The surface covered by this nanobody lay where a helix of the target ran out into a loop, with a second helix alongside. The target was a sporulation related domain protein from Thiomonas. All the structures and binding effects described here were computed, and none was measured.

The target sequence was: MAEPKALGHRRVRLARTCEQVGWYVQVGAFAEDVRFERLRSRLARDGFETCKAPQTPQNLRLLLVGAYPTRERADQARMRLEKLLGSASYLRHLPTSKHAP

The starting nanobody was: QVQLVESGGGLVQPGGSLRLSCAASGFTDDIQVMAWFRQAPGKEREGVSWLRTYNGRTTYVDSVKDRFTISRHNANNTVYLQMNMLKPEDTAIYYCAARLGDGSDLDADFFAYWGQGTQVTVSS

Predicted structure:
Amino acid sequence: MAEPKALGHRRVRLARTCEQVGWYVQVGAFAEDVRFERLRSRLARDGFETCKAPQTPQNLRLLLVGAYPTRERADQARMRLEKLLGSASYLRHLPTSKHAP
Amino acid sequence: QVQLVESGGGLVQPGGSLRLSCAASGFTDDIQVMAWFRQAPGKEREGVSWLRTYNGRTTYVDSVKDRFTISRHNANNTVYLQMNMLKPEDTAIYYCAARLGDGSDLDADFFAYWGQGTQVTVSS
């Protein structure tokens, strides 16, 4: 046996900043980290690619789903997310968040 | 919101074939990936085959390539796994899984809906 398995582990994806250029669905805006993480983890477990918007005003954490290569693909995802979550969601296009210092 | 029920497992000799079925109900129009996973005794659950419903693209783990075929029958919301040239190492509980998200990572942790599993035993 190459390596024994002592404990089962769930791979937990920590919230990362959205870096890819493309279309996104904004599914929530949160003042509290706990509420942000609750929705993020729910969506991640259902196979959505989630990230946090790179810049936000007023101490809000924006939860995004994406990136999508076209507005049409993002809008299809937006409609599914509205149905799943029972709340409004919005399309956003993000440029690359990486900048030279 | 999605229920999955597998059937078609059983005992088969090496070289034989089985066809597994997974009937989906609930919000089936919103499913983005249907998949088969398996878990052999003493091993972690591993992915076997995936089908993206949007474009019909299929993917297979290397060990089953050219022997297993995943397919979907649109009229009855059923996904199948045709398993040919079965080997003793294919013995496992096979699980149907589904998810509503279209992300790129197809690991089991990113599937929210699971069937109960169906046993496949390949033995002489």

Residues were numbered sequentially along each chain, without an antibody numbering scheme. The binder's CDR3 loop made backbone hydrogen bonds to target Arg45, Asp46 and Gly47 at the helix end, while CDR1 rested on Arg80 and Lys83 of the second helix. Each round applied a pair of swaps to the template, meaning the best binder so far, and was judged against it.

Round 1 tried Asp30Trp + Gly103His, and predicted affinity fell sharply. In CDR1, tryptophan lay against target Met79, Arg80 and Lys83 but gave up the aspartate's salt bridge to Lys83. In CDR3, histidine kept the backbone bond to target Gly47 and added packing from Gly47 to Glu49. The lost charge pair may have outweighed these gains and others nearby, although neither swap was tested alone.

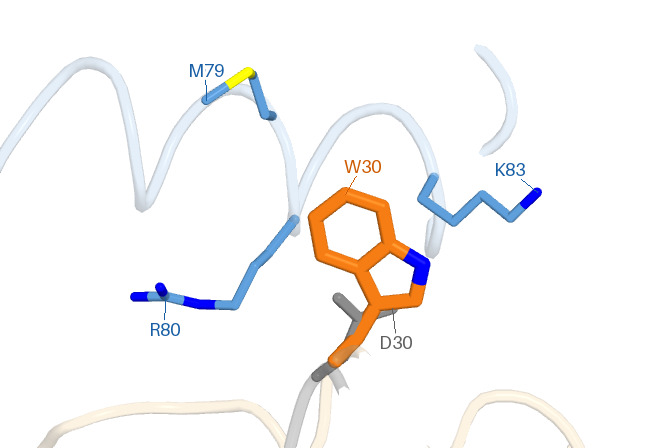
Asp30Trp is shown with the old side chain gray, the new one orange, and target Met79, Arg80 and Lys83 blue. Throughout, dashed lines are the polar contacts of just the one model drawn; a bond that most other predictions lack is treated as absent in the text.

In round 2, Gln32Leu + Phe110Met was computed to be highly unfavorable. Gln32 in CDR1 had rested on target Arg80, and Phe110 in CDR3 had bonded through its backbone to target Gly47. Leucine offers an arginine no polar partner, but the variant could not be placed reliably, so that explanation remained a guess.

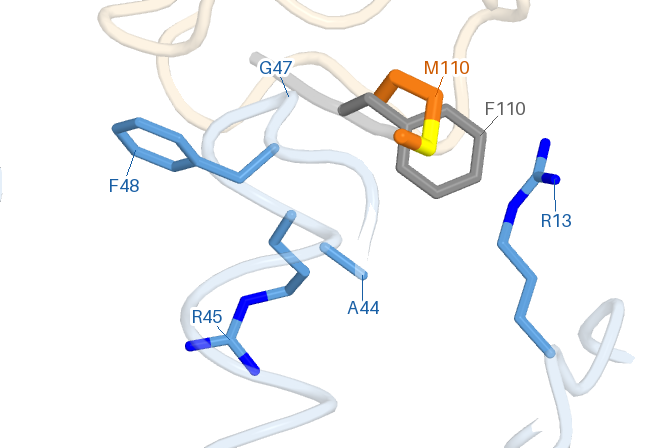
Phe110Met is shown near target Arg13, Ala44, Arg45 and Gly47.

Tyr54Ala + Phe110Leu, in round 3, brought a large drop in predicted affinity. Alanine removed the CDR2 ring that had lain against target Arg73, and leucine removed the ring near target Gly47. Aromatic faces often suit arginine, though no dependable pose emerged to show which loss mattered.

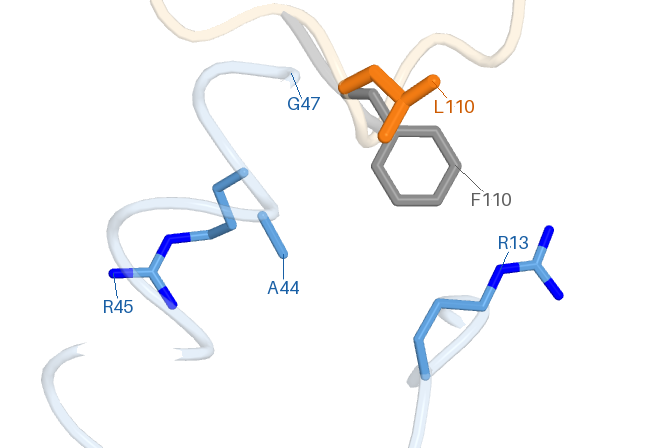
Phe110Leu is overlaid on the template's pose beside target Ala44, Arg45 and Gly47.

With Leu100Ser + Gly101Ser in round 4, predicted affinity fell steeply. Both CDR3 residues had bonded through their backbones to target Asp46, and the leucine had also packed against Asp46 and Phe48. The new binding mode was uncertain, but a small, polar serine was probably a poor substitute for leucine beside an aromatic ring.

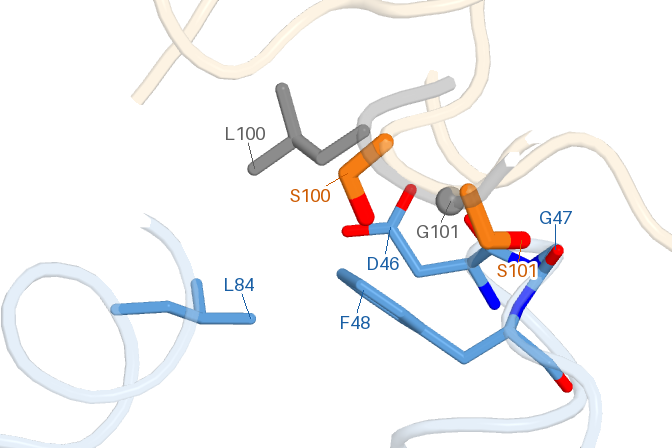
Leu100Ser + Gly101Ser is overlaid on the template's pose near target Asp46, Phe48 and Leu84.

Round 5 made Leu100Trp + Asp102Ile, which was computed to be strongly unfavorable. Binder Asp102 had formed a salt bridge with target Arg80, a hydrogen bond to Tyr68 and a backbone bond to Gly47. Isoleucine could not supply that polar side chain, and tryptophan may have crowded the leucine's space. No convincing complex was found.

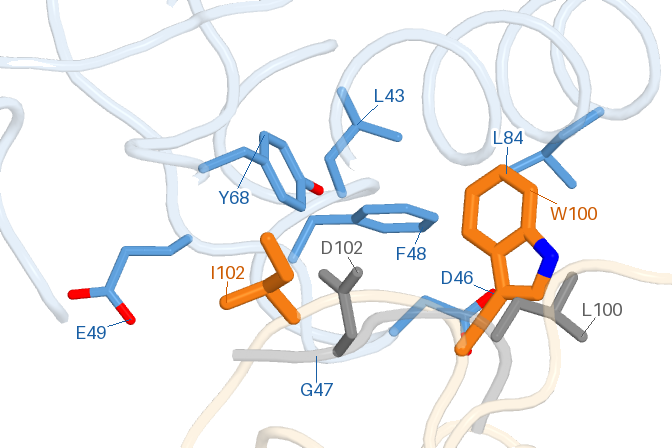
Leu100Trp + Asp102Ile is set on the template's pose among target Asp46, Phe48, Tyr68 and Leu84.

Arg99Gly + Asp102Glu followed in round 6, and predicted affinity fell a long way. Glycine removed the CDR3 side chain that had covered target Asp46 and Gly47, along with a positive charge near that acid. Glutamate preserved the charge suited to target Arg80 but lengthened its reach. Without a trustworthy pose, either could have been responsible.

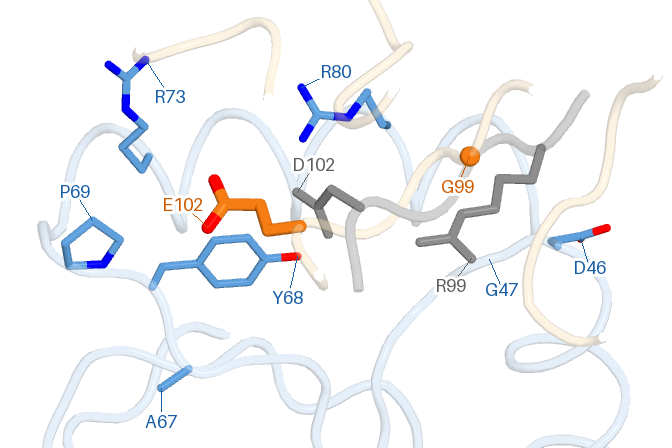
Arg99Gly + Asp102Glu appears with target Asp46, Gly47, Tyr68 and Arg80.

For Asp102Gly + Asp105Asn, in round 7, the computed effect was very unfavorable. Binder Asp105 had only grazed target Arg11, so losing the Asp102 side chain beside target Tyr68 and Arg80 seemed the likelier cause. The variant's own contacts were unresolved.

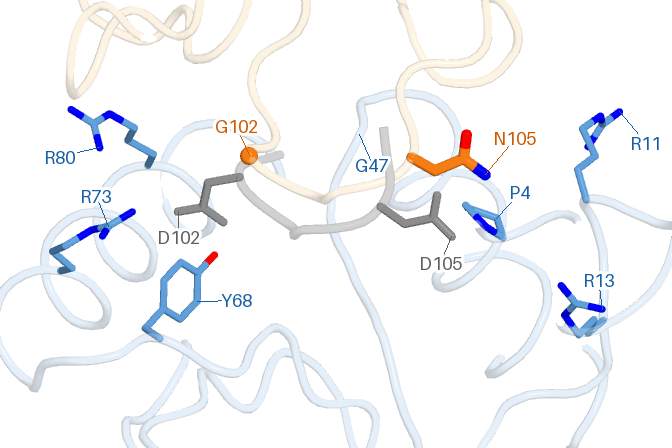
Asp102Gly + Asp105Asn appears with target Arg11, Tyr68 and Arg80.

Round 8 introduced Gly101Arg + Asp102Lys, and predicted affinity plunged. A long side chain replaced the glycine bonded to target Asp46, and a positive charge replaced the acidic partner of target Arg80. Crowding and repulsion were both plausible, though the binder's placement was too uncertain to confirm either.

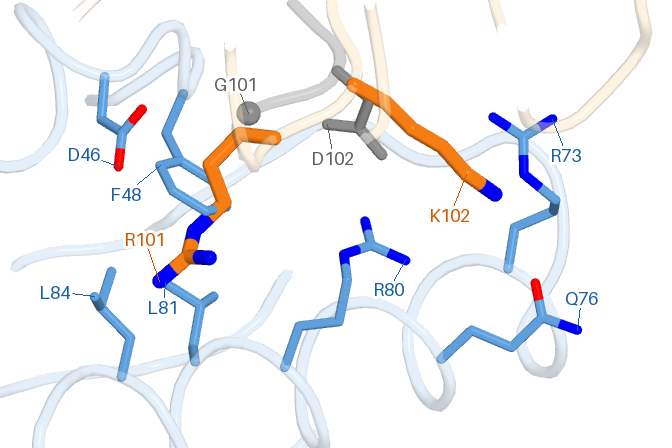
Gly101Arg + Asp102Lys is laid onto the template's pose near target Asp46, Arg73 and Arg80.

In round 9, Asp109Glu + Ala112His was computed to be unfavorable. Glutamate, like the aspartate before it, only brushed the target near Arg45. Histidine kept the alanine's packing on target Asp46 and added hydrogen bonding to Arg45, while binder Leu100 gained a bond to the Asp46 backbone. These richer CDR3 contacts did not explain the decline.

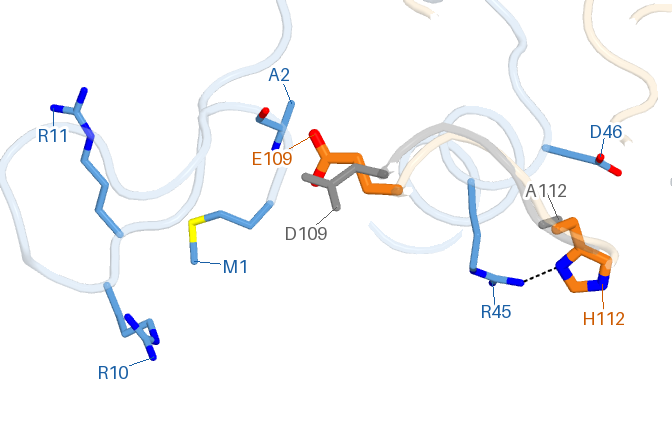
Asp109Glu + Ala112His is shown with target Arg11, Arg45 and Asp46.

Arg99Tyr + Phe110Tyr, in round 10, lowered predicted affinity greatly. The first swap put a neutral ring where arginine had lain across target Asp46 and Gly47, perhaps sacrificing charge complementarity. The second added a hydroxyl to a residue whose backbone had held Gly47. No reliable structure showed how either tyrosine sat.

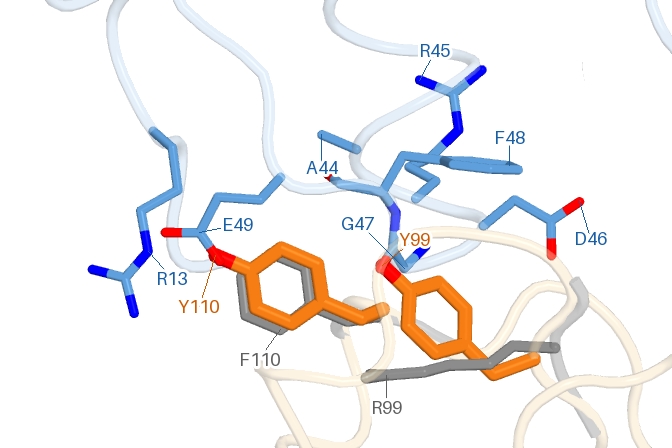
Arg99Tyr + Phe110Tyr is overlaid on the template's pose by target Arg45, Asp46 and Gly47.

Round 11 paired Leu100Val + Gly101Ser, with a large fall in predicted affinity. Valine kept the leucine's hydrophobic character but may have been too short to reach target Phe48. Serine may also have restricted the backbone shape with which glycine met target Asp46. The pose itself was left in doubt.

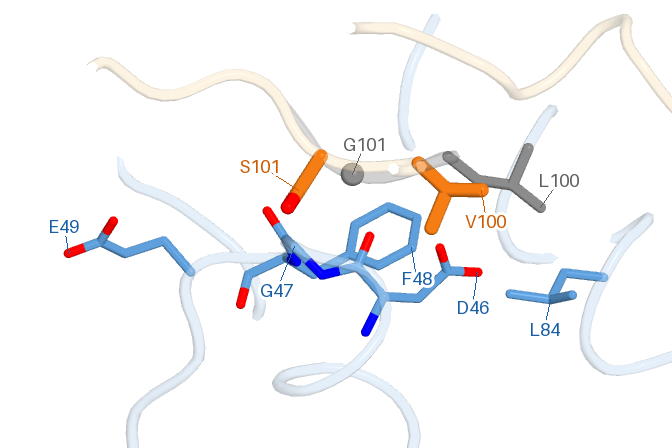
Leu100Val + Gly101Ser is set on the template's pose beside target Asp46, Phe48 and Leu84.

Gly101Phe + Phe111Asp, in round 12, was computed to be severely unfavorable. The original residues had bonded backbone to backbone with target Asp46 and Arg45, respectively. Such bonds depend on loop shape, which added bulk or a new charge could have disturbed, but the variant gave no clear pose to inspect.

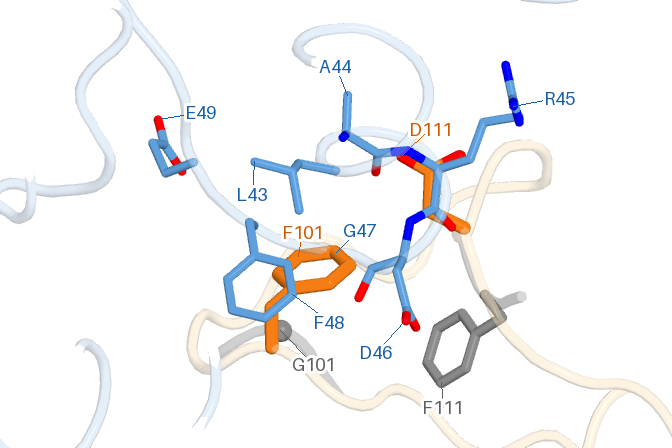
Gly101Phe + Phe111Asp is laid onto the template's pose near target Arg45, Asp46 and Gly47.

Round 13 tried Gly103Met + Phe111Tyr, and predicted affinity rose. Methionine kept the backbone bond to target Gly47 and laid its flexible side chain against Gly47 and Glu49. Tyrosine retained the backbone bond to target Arg45, and binder Leu100 gained backbone bonds to target Asp46 and Arg80. The added packing may have helped, though histidine had made similar contacts in round 1, and neither swap could take sole credit. This design became the template.

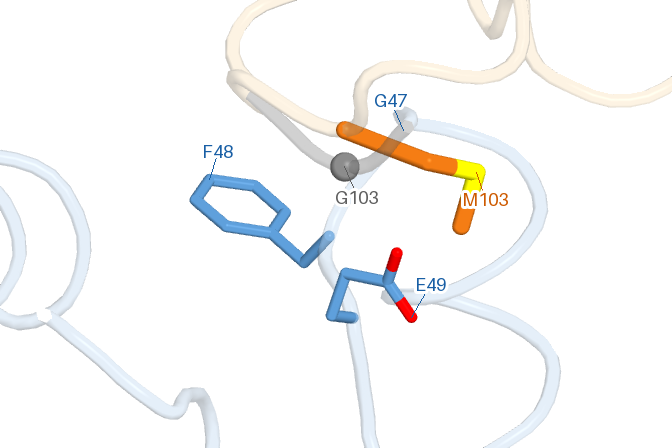
Gly103Met is shown with target Gly47, Phe48 and Glu49.

In round 14, Phe110Tyr + Tyr113His was computed to be favorable. In the template, both CDR3 residues had only skimmed the target. Tyr110 regained the backbone bond to target Gly47, while His113 packed against target Asp46 and hydrogen-bonded to it, plausibly because its compact ring could present a donor to the acid. Binder Phe27 also settled against target Leu84. Both swaps were carried into the new template.

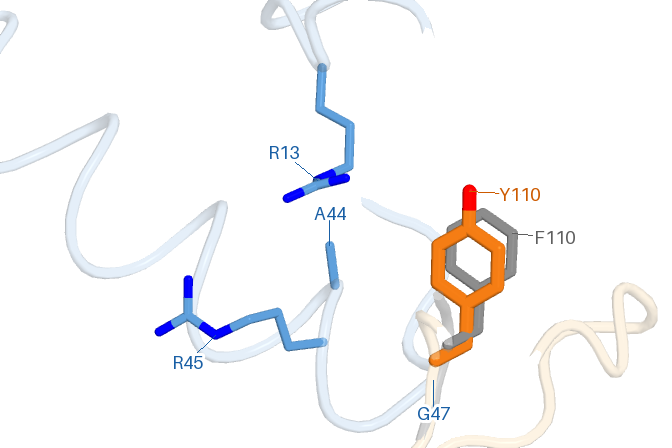
Phe110Tyr is shown with target Arg13, Ala44, Arg45 and Gly47.

With Asp30Glu + Tyr110Phe in round 15, predicted affinity fell. Glutamate kept the salt bridge to target Lys83 and the packing on Arg80, and phenylalanine kept the backbone bond to target Gly47. The visible loss lay elsewhere, as binder Leu100 stopped packing on target Asp46. That suggested a subtle shift, which either swap could have caused.

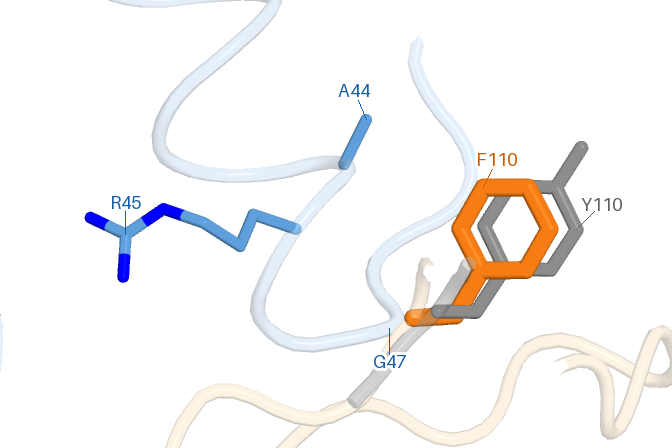
Tyr110Phe appears beside target Ala44, Arg45 and Gly47.

Round 16 made Gly101Thr + Asp102Glu, and the computed effect was strongly unfavorable. A branched residue replaced the glycine at target Asp46, and a longer acid replaced the aspartate linking target Tyr68 and Arg80. No pose was credible, hinting that this stretch needed a particular geometry as well as its charge.

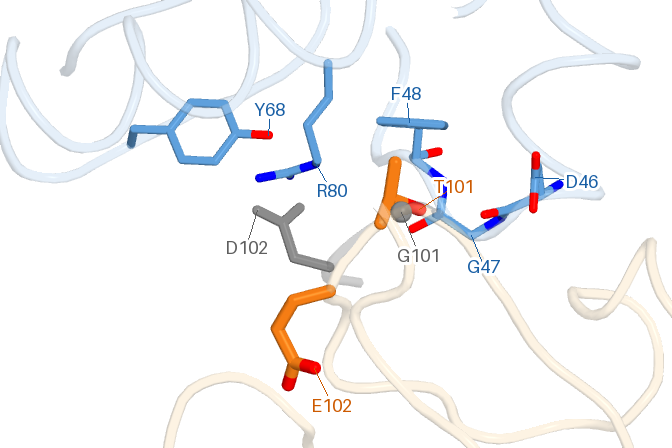
Gly101Thr + Asp102Glu is overlaid on the template's pose near target Asp46, Tyr68 and Arg80.

Gln32Met + Gly101Glu, in round 17, sent predicted affinity far down. Methionine removed the amide beside target Arg80, and glutamate brought bulk and negative charge to a position bonded to target Asp46. Repulsion between the acids was possible, though the complex could not be modelled with confidence.

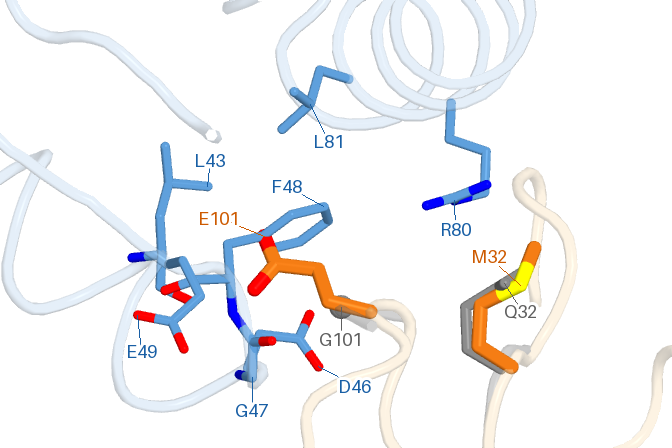
Gln32Met + Gly101Glu is set on the template's pose with target Asp46, Phe48 and Arg80.

In round 18, Leu100Val + Tyr111Trp was computed to be highly unfavorable. The template's leucine lay against target Asp46, Phe48 and Leu84, a space that valine probably underfilled. Tryptophan enlarged the residue whose backbone had held target Arg45. With the pose unresolved, their effects could not be separated.

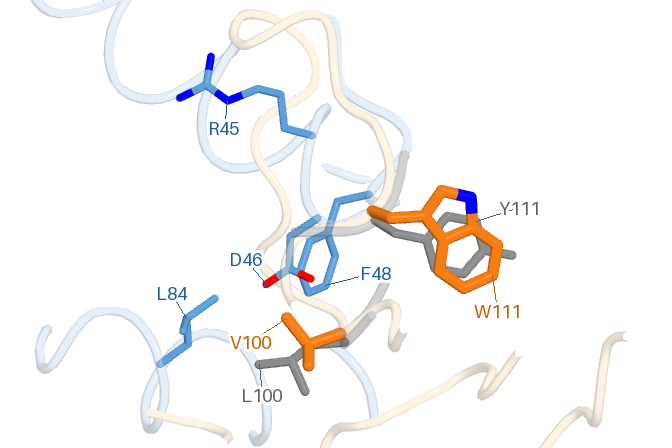
Leu100Val + Tyr111Trp is laid onto the template's pose by target Arg45, Phe48 and Leu84.

Round 19 combined Arg99Tyr + Leu100Glu, and predicted affinity fell heavily. The pair removed a positive charge near target Asp46 and put an acid where leucine had met target Phe48 and Leu84. Both seemed ill suited to this acidic and hydrophobic patch, although no firm pose supported that reading.

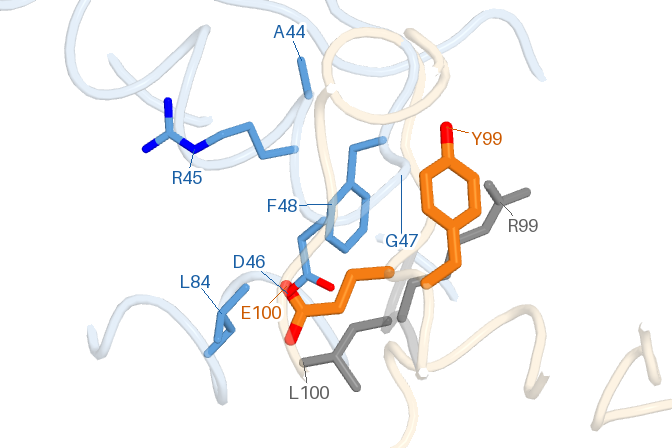
Arg99Tyr + Leu100Glu is overlaid on the template's pose among target Asp46, Phe48 and Leu84.

The best design overall came from round 14 and carried Gly103Met + Phe110Tyr + Phe111Tyr + Tyr113His. Its predicted affinity was above that of the start, and its interface was modelled with confidence.

Its sequence was: QVQLVESGGGLVQPGGSLRLSCAASGFTDDIQVMAWFRQAPGKEREGVSWLRTYNGRTTYVDSVKDRFTISRHNANNTVYLQMNMLKPEDTAIYYCAARLGDMSDLDADYYAHWGQGTQVTVSS

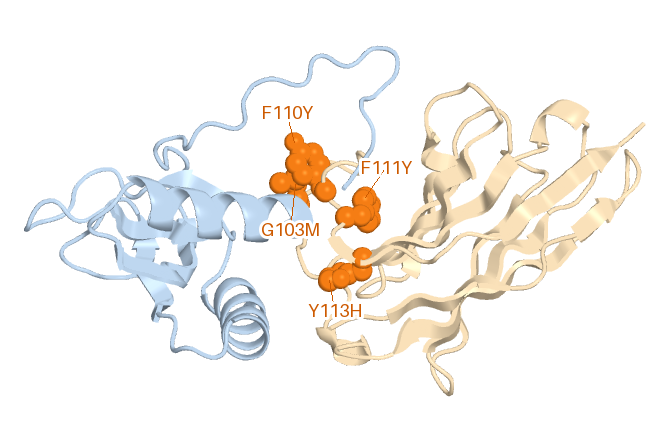
The whole final complex is shown with the target pale blue, the binder pale orange and the side chains changed from the start as orange spheres.

What the predictions favored was a CDR3 whose backbone gripped target Arg45, Asp46 and Gly47. At its core, binder Arg99 placed a positive side chain over target Asp46, Leu100 offered a medium-sized hydrophobic group to target Phe48 and Leu84, Gly101 stayed free of bulk, and Asp102 presented a short acid to target Tyr68 and Arg80. In CDR1, the favored design kept Asp30 paired with target Lys83, polar Gln32 against target Arg80, and aromatic Phe27 on target Lys83 and Leu84.

The predicted gains came beside that core, with methionine at binder position 103 reaching target Glu49, tyrosines at 110 and 111, and histidine at 113 bonding to target Asp46. Because swaps always came in pairs, these individual preferences remained inferences. The changes to avoid were those that removed the acid at binder position 30, made position 32 hydrophobic, took the ring from 110 or 111, or altered positions 99 to 102, where every pair tried was computed to be highly unfavorable.